Mutating a nanobody against a VapC toxin

The target is a type II toxin-antitoxin system VapC family toxin from Geminicoccus.

Target sequence: MVVDASVAIGAFMPDEPPRARILLSEAAAAGPLYAPAYWSAEVASGFLAAERRLRFTSAHMSAAFASLNELNVNIDMNTPMIAFGPLVHLARQHRLSVYDAGYLELAMRLTVPLLTFDRALARAADAQGVHVPLQ

Starting nanobody, numbered sequentially along the chain: QVQLQESGGGLVQAGGSLRLSCVASGRTAGLAQFVWFRQAPGKERKFVAAIYRRGTLYAESVKGRFTISRDNAKNTVHLQMNSLKPEDTAVYYCHSVEPENFEHYWGKGTQVTVSS

Co-folded model of the target and the binder:
């Protein structure tokens, strides 16, 4: 299953319902998790933004990183070929950012579901026959 | 563990057609995506078309002229190229990615030459 940054960030927000945490835990139990190479940077950026808004402490961040590392997310390290190949065209077709298109393309290529809370990405995934699990 | 073999290239006049084939052999289970790239002399390799289990993508320069298709029973991908132009002249490469280890596989390429 491909996991986008929004679900990973949401899973560790102490002021949010446990929905993201439950979905991520169930996905990890069901099989391998996958993400594009930039996923770690997006997640770290989201945690830092939450810290700056006082929703998230540096202790929360350290615990979240440890927990995310234990998930053993499989990272697609060959992003340049993908970025100059199908990603731009997929992003254009669905009016996505190239970053969001990367999650979708990986799910299409691996023939696995996509875990996201982004509604535009979920609509694009549905249009491409990629299952997006509902909460 | 996957081998890709392209065929169907050649010399053709502008406005003509060619059909390229890419045959996959070896451990092909799980390959859900195939991509055609092309490389003109002295230029970078560029995206042409991709096919997934569902759906296709095309570069703008070939949309409406080229059609990618697959025959899963034969582990073969085709690129039907119509209304060929001199700027389509390139070596055409077939590409796929192994899902479990993200290993990239390339064919050796097939030359397409479009004369004006």
């Amino acid at each position: 299953m491909v996991v986008d940054a929004s679900v990973a960030i949401g899973a560790f927000m102490p002021d949010e319902p446990p929905r993201a945490r439950i979905l991520l835990s169930e996905a990890a139990a069901a099989g391998p998790l996958y993400a594009p190479a930039y996923w770690s940077a997006e997640v770290a950026s989201g945690f830092l933004a939450a810290e700056r808004r006082l929703r998230f402490t540096s202790a929360h961040m350290s615990a979240a990183f440890a927990s995310l590392n234990e998930l053993n997310v499989n990272i697609d390290m060959n992003t340049p070929m993908i970025a100059f190949g199908p990603l731009v065209h997929l992003a254009r077709q669905h009016r996505l950012s190239v970053y969001d298109a990367g999650y979708l393309e990986l799910a299409m290529r691996l023939t696995v579901p996509l875990l996201t809370f982004d509604r535009a990405l979920a609509r694009a995934a549905d249009a491409q026959g990629v299952h997006v699990p509902l909460q | 563990q996957v081998q890709l073999q392209e065929s169907g290239g050649g010399l053709v006049q502008a406005g003509g057609s060619l059909r390229l084939s890419c045959v996959a052999s070896g451990r092909t289970a799980g390959l859900a995506q195939f991509v055609w790239f092309r490389q003109a002399p002295g230029k970078e390799r560029k995206f042409v078309a991709a096919i997934y289990r569902r759906g296709t993508l095309y570069a703008e320069s070939v949309k409406g002229r080229f059609t990618i298709s697959r025959d899963n029973a034969k582990n073969t991908v085709h690129l039907q190229m119509n209304s060929l132009k001199p700027e389509d002249t390139a070596v055409y490469y077939c590409h796929s990615v192994e899902p479990e280890n993200f290993e990239h596989y390339w064919g050796k390429g097939t030359q397409v030459t479009v004369s004006s």

All structures and changes in binding described here are computed predictions, unconfirmed by measurement.

Problem: What does V97I, in the binder's CDR3, do to the starting design?

Solution: Predicted affinity rises sharply. Valine rests against target R109, while isoleucine keeps that contact and also reaches target N78 and I82. Its extra carbon probably fills space that valine leaves empty. This variant becomes the parent sequence, the best design so far and the base for the next trial.

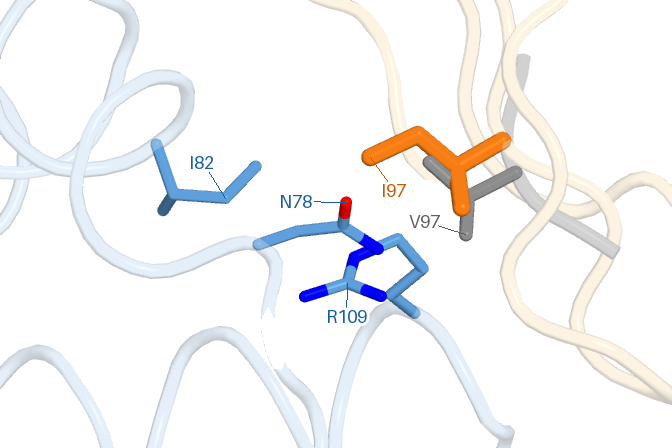
V97I beside target N78, I82 and R109, with the old side chain gray, the new one orange and target residues blue. These views use one predicted model apiece and draw its polar contacts as dashes; only those that persist from model to model count as bonds in the text.

Problem: How does the binder respond to Y52Q+T56D in CDR2?

Solution: Predicted affinity falls steeply, and the parent sequence stays. Binder Y52 hydrogen-bonds to target E105 and lies against E105, M108 and R109, whereas binder T56 only grazes target Q93. The variant cannot be placed reliably, so its contacts are unknown. Losing the tyrosine is a plausible cause, though the two mutations are not separated.

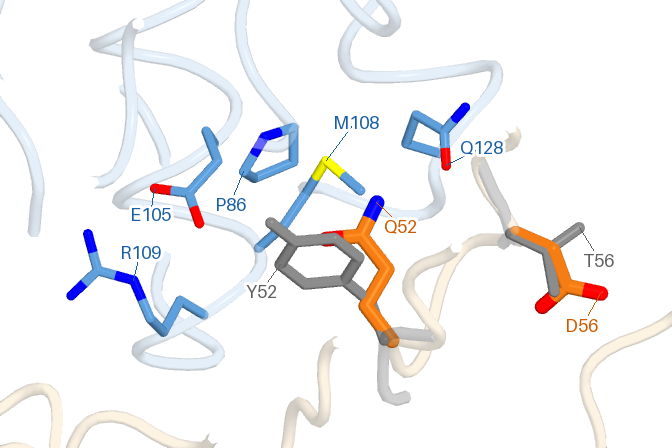
Y52Q+T56D overlaid on the parent's pose, with target E105, M108 and R109.

Problem: What about two lysines in the same loop, Y52K+G55K?

Solution: There is a large fall in predicted affinity, and neither is kept. Binder G55 had only brushed target Q128, and the variant has no dependable pose. Lysine at 52 could in principle pair with target E105, but charge may be a poor substitute for a ring and hydroxyl. Replacing glycine could also strain the loop.

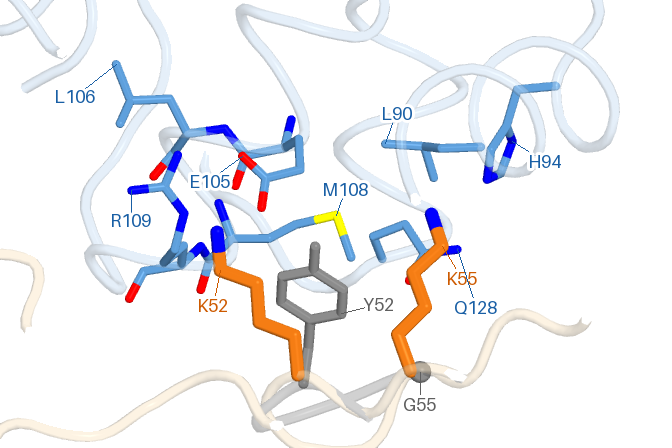
Y52K+G55K overlaid on the parent's pose, with target E105, M108, R109 and Q128.

Problem: What follows from P99S in CDR3?

Solution: Predicted affinity falls, so proline stays. Proline lightly touches target R109 and L110. Serine sits more closely against L110, but the backbone hydrogen bond from binder F102 to target N78 disappears. Proline's rigidity may help hold the loop in shape.

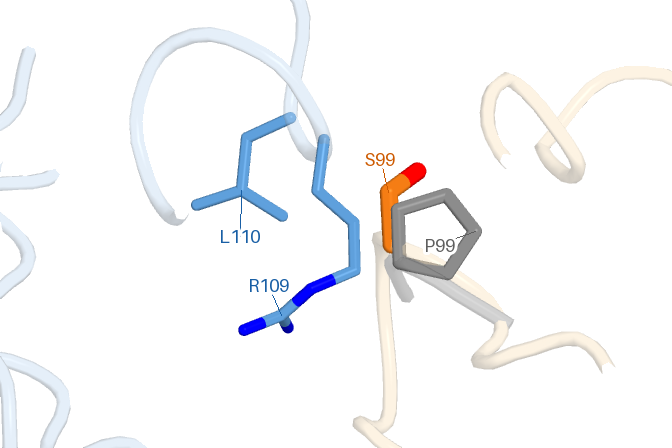
P99S with target R109 and L110.

Problem: How does H95Y, at the base of CDR3, fare?

Solution: Predicted affinity rises, and H95Y joins the parent sequence. Histidine hardly reaches target M81, whereas tyrosine settles against it, and aromatic rings generally pair well with methionine. Binder F102 also gains contact with target N74 and L106. These gains seem to outweigh the packing lost between binder I97 and target I82, and between binder H104 and target N78 and M81.

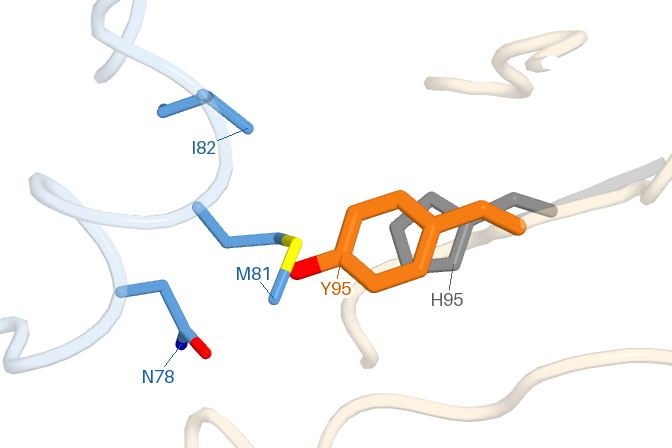
H95Y with target N78, M81 and I82.

Problem: What does the same substitution do farther along CDR3, as H104Y?

Solution: Predicted affinity holds about level, and the mutation is not adopted. Histidine hydrogen-bonds to target N78, which tyrosine merely skims, and binder A32 loses contact with target R109. That hydrogen bond appears to contribute little.

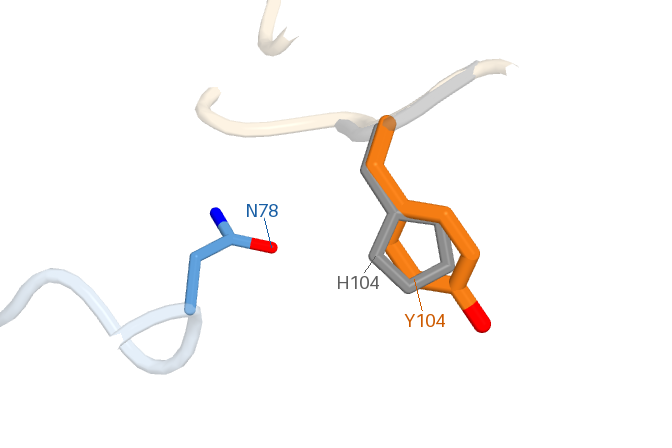
H104Y with target N78.

Problem: What happens when R54L removes a charge from CDR2?

Solution: Predicted affinity is essentially unchanged, and arginine stays. It lies against target G129, while leucine only brushes Q128 and G129, and binder R53 loses its packing against target T111. This part of the interface seems tolerant.

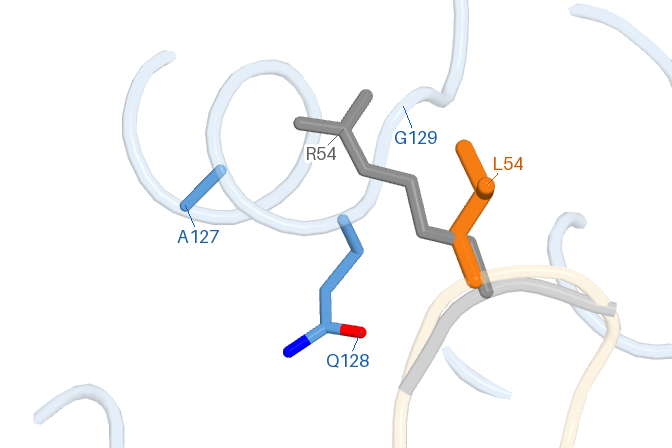
R54L with target A127, Q128 and G129.

Problem: What is the effect of F102I, exchanging one hydrophobic CDR3 residue for another?

Solution: Predicted affinity falls sharply, leaving the parent sequence as it was. Phenylalanine covers target Y34, N74, I75, D76, L106 and L110, and its backbone hydrogen-bonds to N78. No trustworthy pose emerges with isoleucine. Its branch next to the backbone may fit this site poorly.

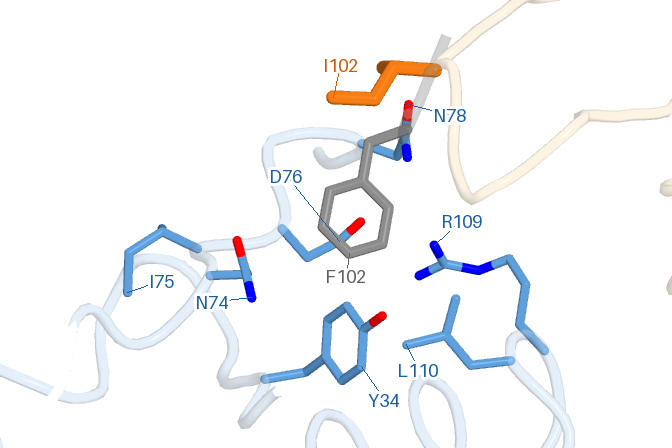
F102I with target Y34, N74, I75, D76, N78, R109 and L110.

Problem: And what of F102L+H104A, both in CDR3?

Solution: Predicted affinity rises, and both are carried forward. Leucine covers less than phenylalanine but retains target D76 and L110 and the backbone bond to N78. Alanine gives up histidine's hydrogen bond to target N78, while binder F37 gains contact with target M81. The contacts do not readily explain the rise, and neither mutation can take sole credit. Leucine branches farther from the backbone than isoleucine, which may suit the loop.

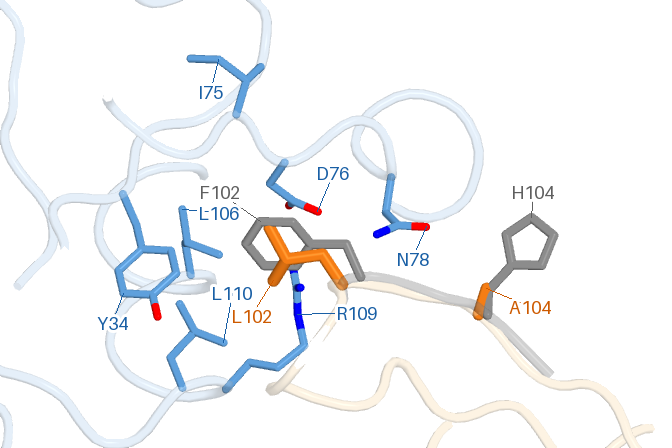
F102L+H104A with target Y34, D76, N78 and L110.

Problem: Where does A59S+P99Q, spanning CDR2 and CDR3, take the design?

Solution: Predicted affinity falls, and the pair is dropped. Position 59 grazes target H89 either way. Glutamine presses against target L110, which proline had scarcely touched, and binder L102 loses its own contact there, although binder R53 gains a hydrogen bond to target T111. As with P99S, removing proline may disturb the loop around 102, but A59S could contribute.

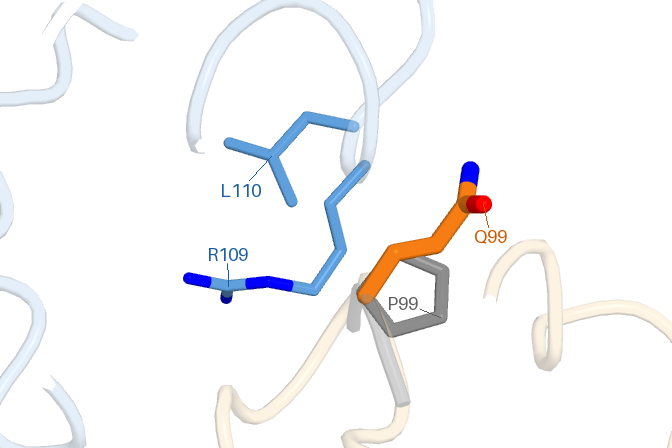
P99Q with target R109 and L110.

Problem: What comes of enlarging a CDR3 side chain with A104Y?

Solution: The result is a fall in predicted affinity, so alanine remains. Both residues only skim target N78, but with tyrosine, binder F37 loses its contact with target M81. Since tyrosine and histidine were comparable earlier, a small residue here may let its neighbors settle better than either ring does.

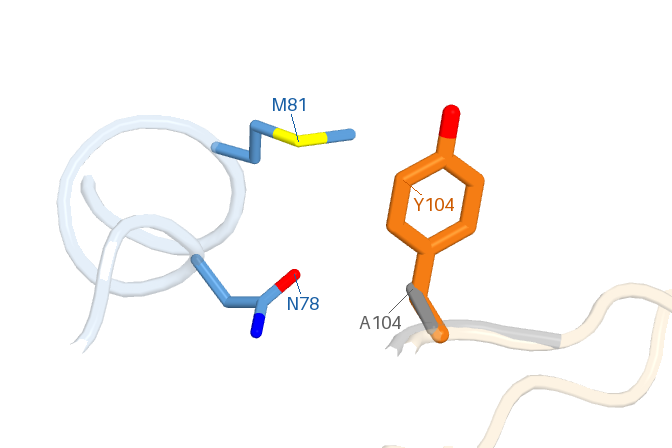
A104Y with target N78 and M81.

Problem: With CDR3 now altered elsewhere, what does the reversal I97V do?

Solution: Predicted affinity falls, and isoleucine is retained. Both side chains meet target N78 and R109, so the contact partners do not explain the difference. Isoleucine, now favored in two backgrounds, may simply fill the space more completely.

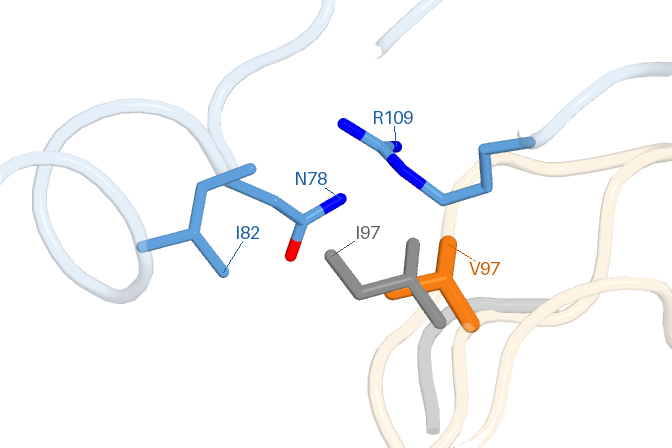
I97V with target N78, I82 and R109.

Problem: How does R53I in CDR2 compare with the parent sequence?

Solution: Predicted affinity barely moves, and arginine is kept. Its packing against target T111 dwindles to a light touch with isoleucine, while binder R54 picks up target Q128. The changes may offset each other, or both may matter little.

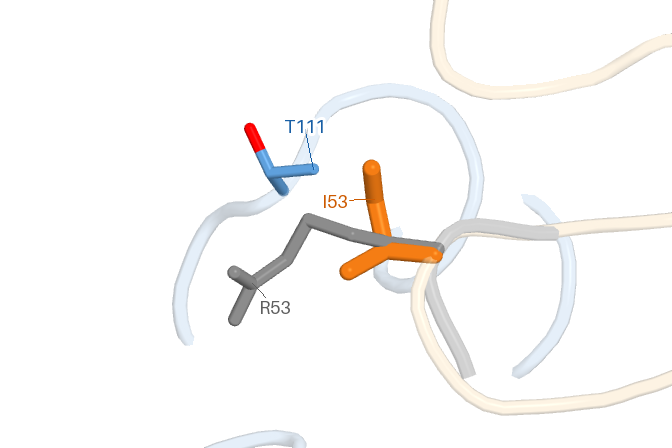
R53I with target T111.

Problem: What happens when A50Y puts a ring at the start of CDR2?

Solution: Predicted affinity falls a long way, so alanine stays. Alanine just touches target P86, whereas tyrosine lies against P86 and E105 and hydrogen-bonds to E105. However, binder Q33 and Y52 both lose their hydrogen bonds to that glutamate. Y52 also stops packing against it and bonds to target Q128 instead. The new ring apparently displaces a better arrangement.

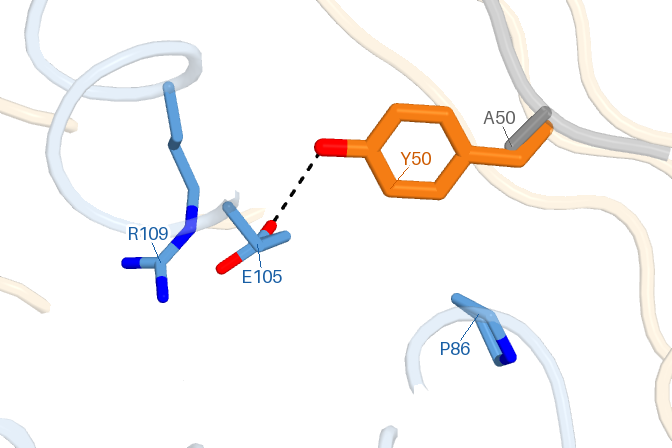
A50Y with target P86, E105 and R109.

Problem: What do aromatic residues in CDR1 and CDR2, Q33Y+L57F, bring?

Solution: They bring a fall in predicted affinity and are set aside. Tyrosine keeps glutamine's contact with target R109 but lacks its hydrogen bond to E105. Phenylalanine keeps leucine's contact with target L90 but trades P86 and H89 for M108. Binder R53 gains a hydrogen bond to target T111, and binder R54 leaves target G129. Either mutation could be responsible.

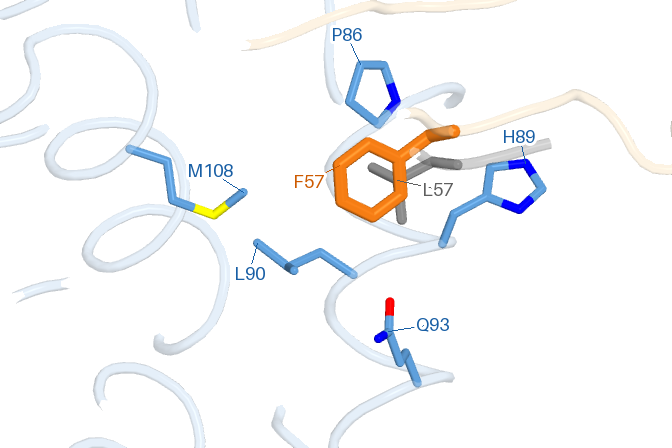
L57F with target P86, H89, L90, Q93 and M108.

Problem: What does removing a CDR2 hydroxyl with Y58F do?

Solution: Predicted affinity stays about the same, and the parent sequence stands. Either ring leaves this residue in only marginal contact with target H89, suggesting that the hydroxyl does little at the interface.

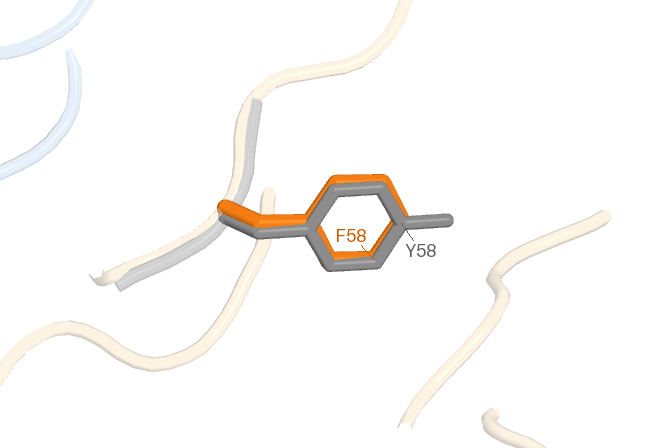
Y58F, with no target residue near enough to draw.

Problem: How does A50D+I97L, in CDR2 and CDR3, turn out?

Solution: Predicted affinity falls heavily, and neither is adopted. In the parent, binder A50 grazes target P86 and binder I97 meets target N78 and R109, but the variant's placement is uncertain. Aspartate might crowd its site or repel target E105, and leucine might fit differently from isoleucine. This trial cannot separate the two.

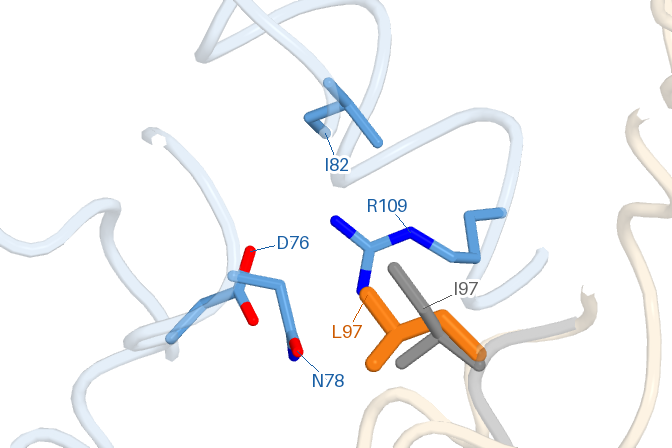
I97L overlaid on the parent's pose, with target D76, N78, I82 and R109.

Problem: What if Y58M replaces a CDR2 ring with a flexible chain?

Solution: No clear change appears in predicted affinity, and tyrosine remains. Methionine, like tyrosine, only brushes target H89, so the ring also seems dispensable for the interface.

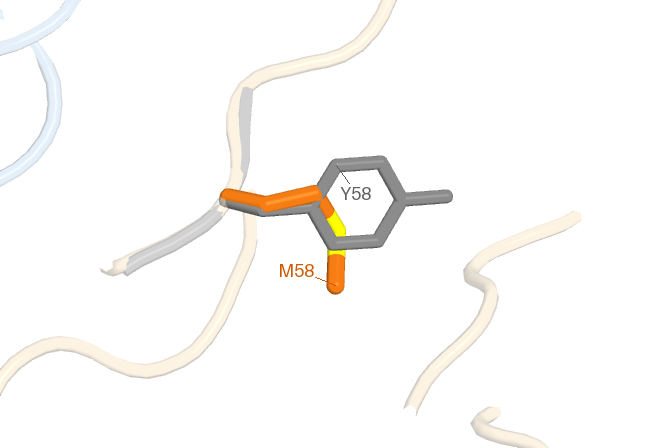
Y58M, with no target residue within drawing range.

The best design carries H95Y+V97I+F102L+H104A. Its interface is modelled with confidence, and its predicted affinity is far above that of the start.

Final sequence: QVQLQESGGGLVQAGGSLRLSCVASGRTAGLAQFVWFRQAPGKERKFVAAIYRRGTLYAESVKGRFTISRDNAKNTVHLQMNSLKPEDTAVYYCYSIEPENLEAYWGKGTQVTVSS

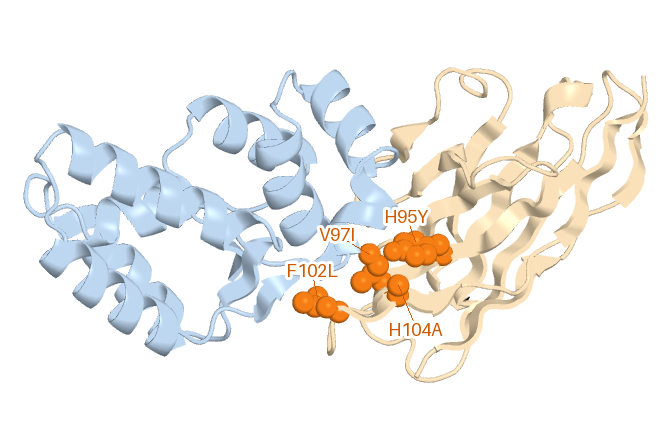
The final complex, with the target pale blue, the binder pale orange and the side chains of H95Y+V97I+F102L+H104A as orange spheres.

What, then, does this target want from a binder? The predictions favor closely fitted, largely hydrophobic side chains in CDR3: tyrosine at 95 against target M81 and I82, isoleucine at 97 against target N78 and R109, and leucine at 102, paired with alanine at 104, against target D76 and L110 with a backbone bond to N78. They also favor keeping the hydrogen-bond donors Q33 and Y52 directed at target E105. In the model, binder F37 and W106 add packing at target M81, while binder F47 and L57 cover target P86 and H89.

The predictions argue against bulk at binder position 50, isoleucine at 102, valine at 97 and tyrosine in place of A104, and against losing proline at 99. Replacing Q33, Y52 or L57, or putting an acid at 50, also looks unfavorable, though only paired mutations support this. Binder positions 53, 54 and 58 accept the substitutions tried but offer no predicted gain.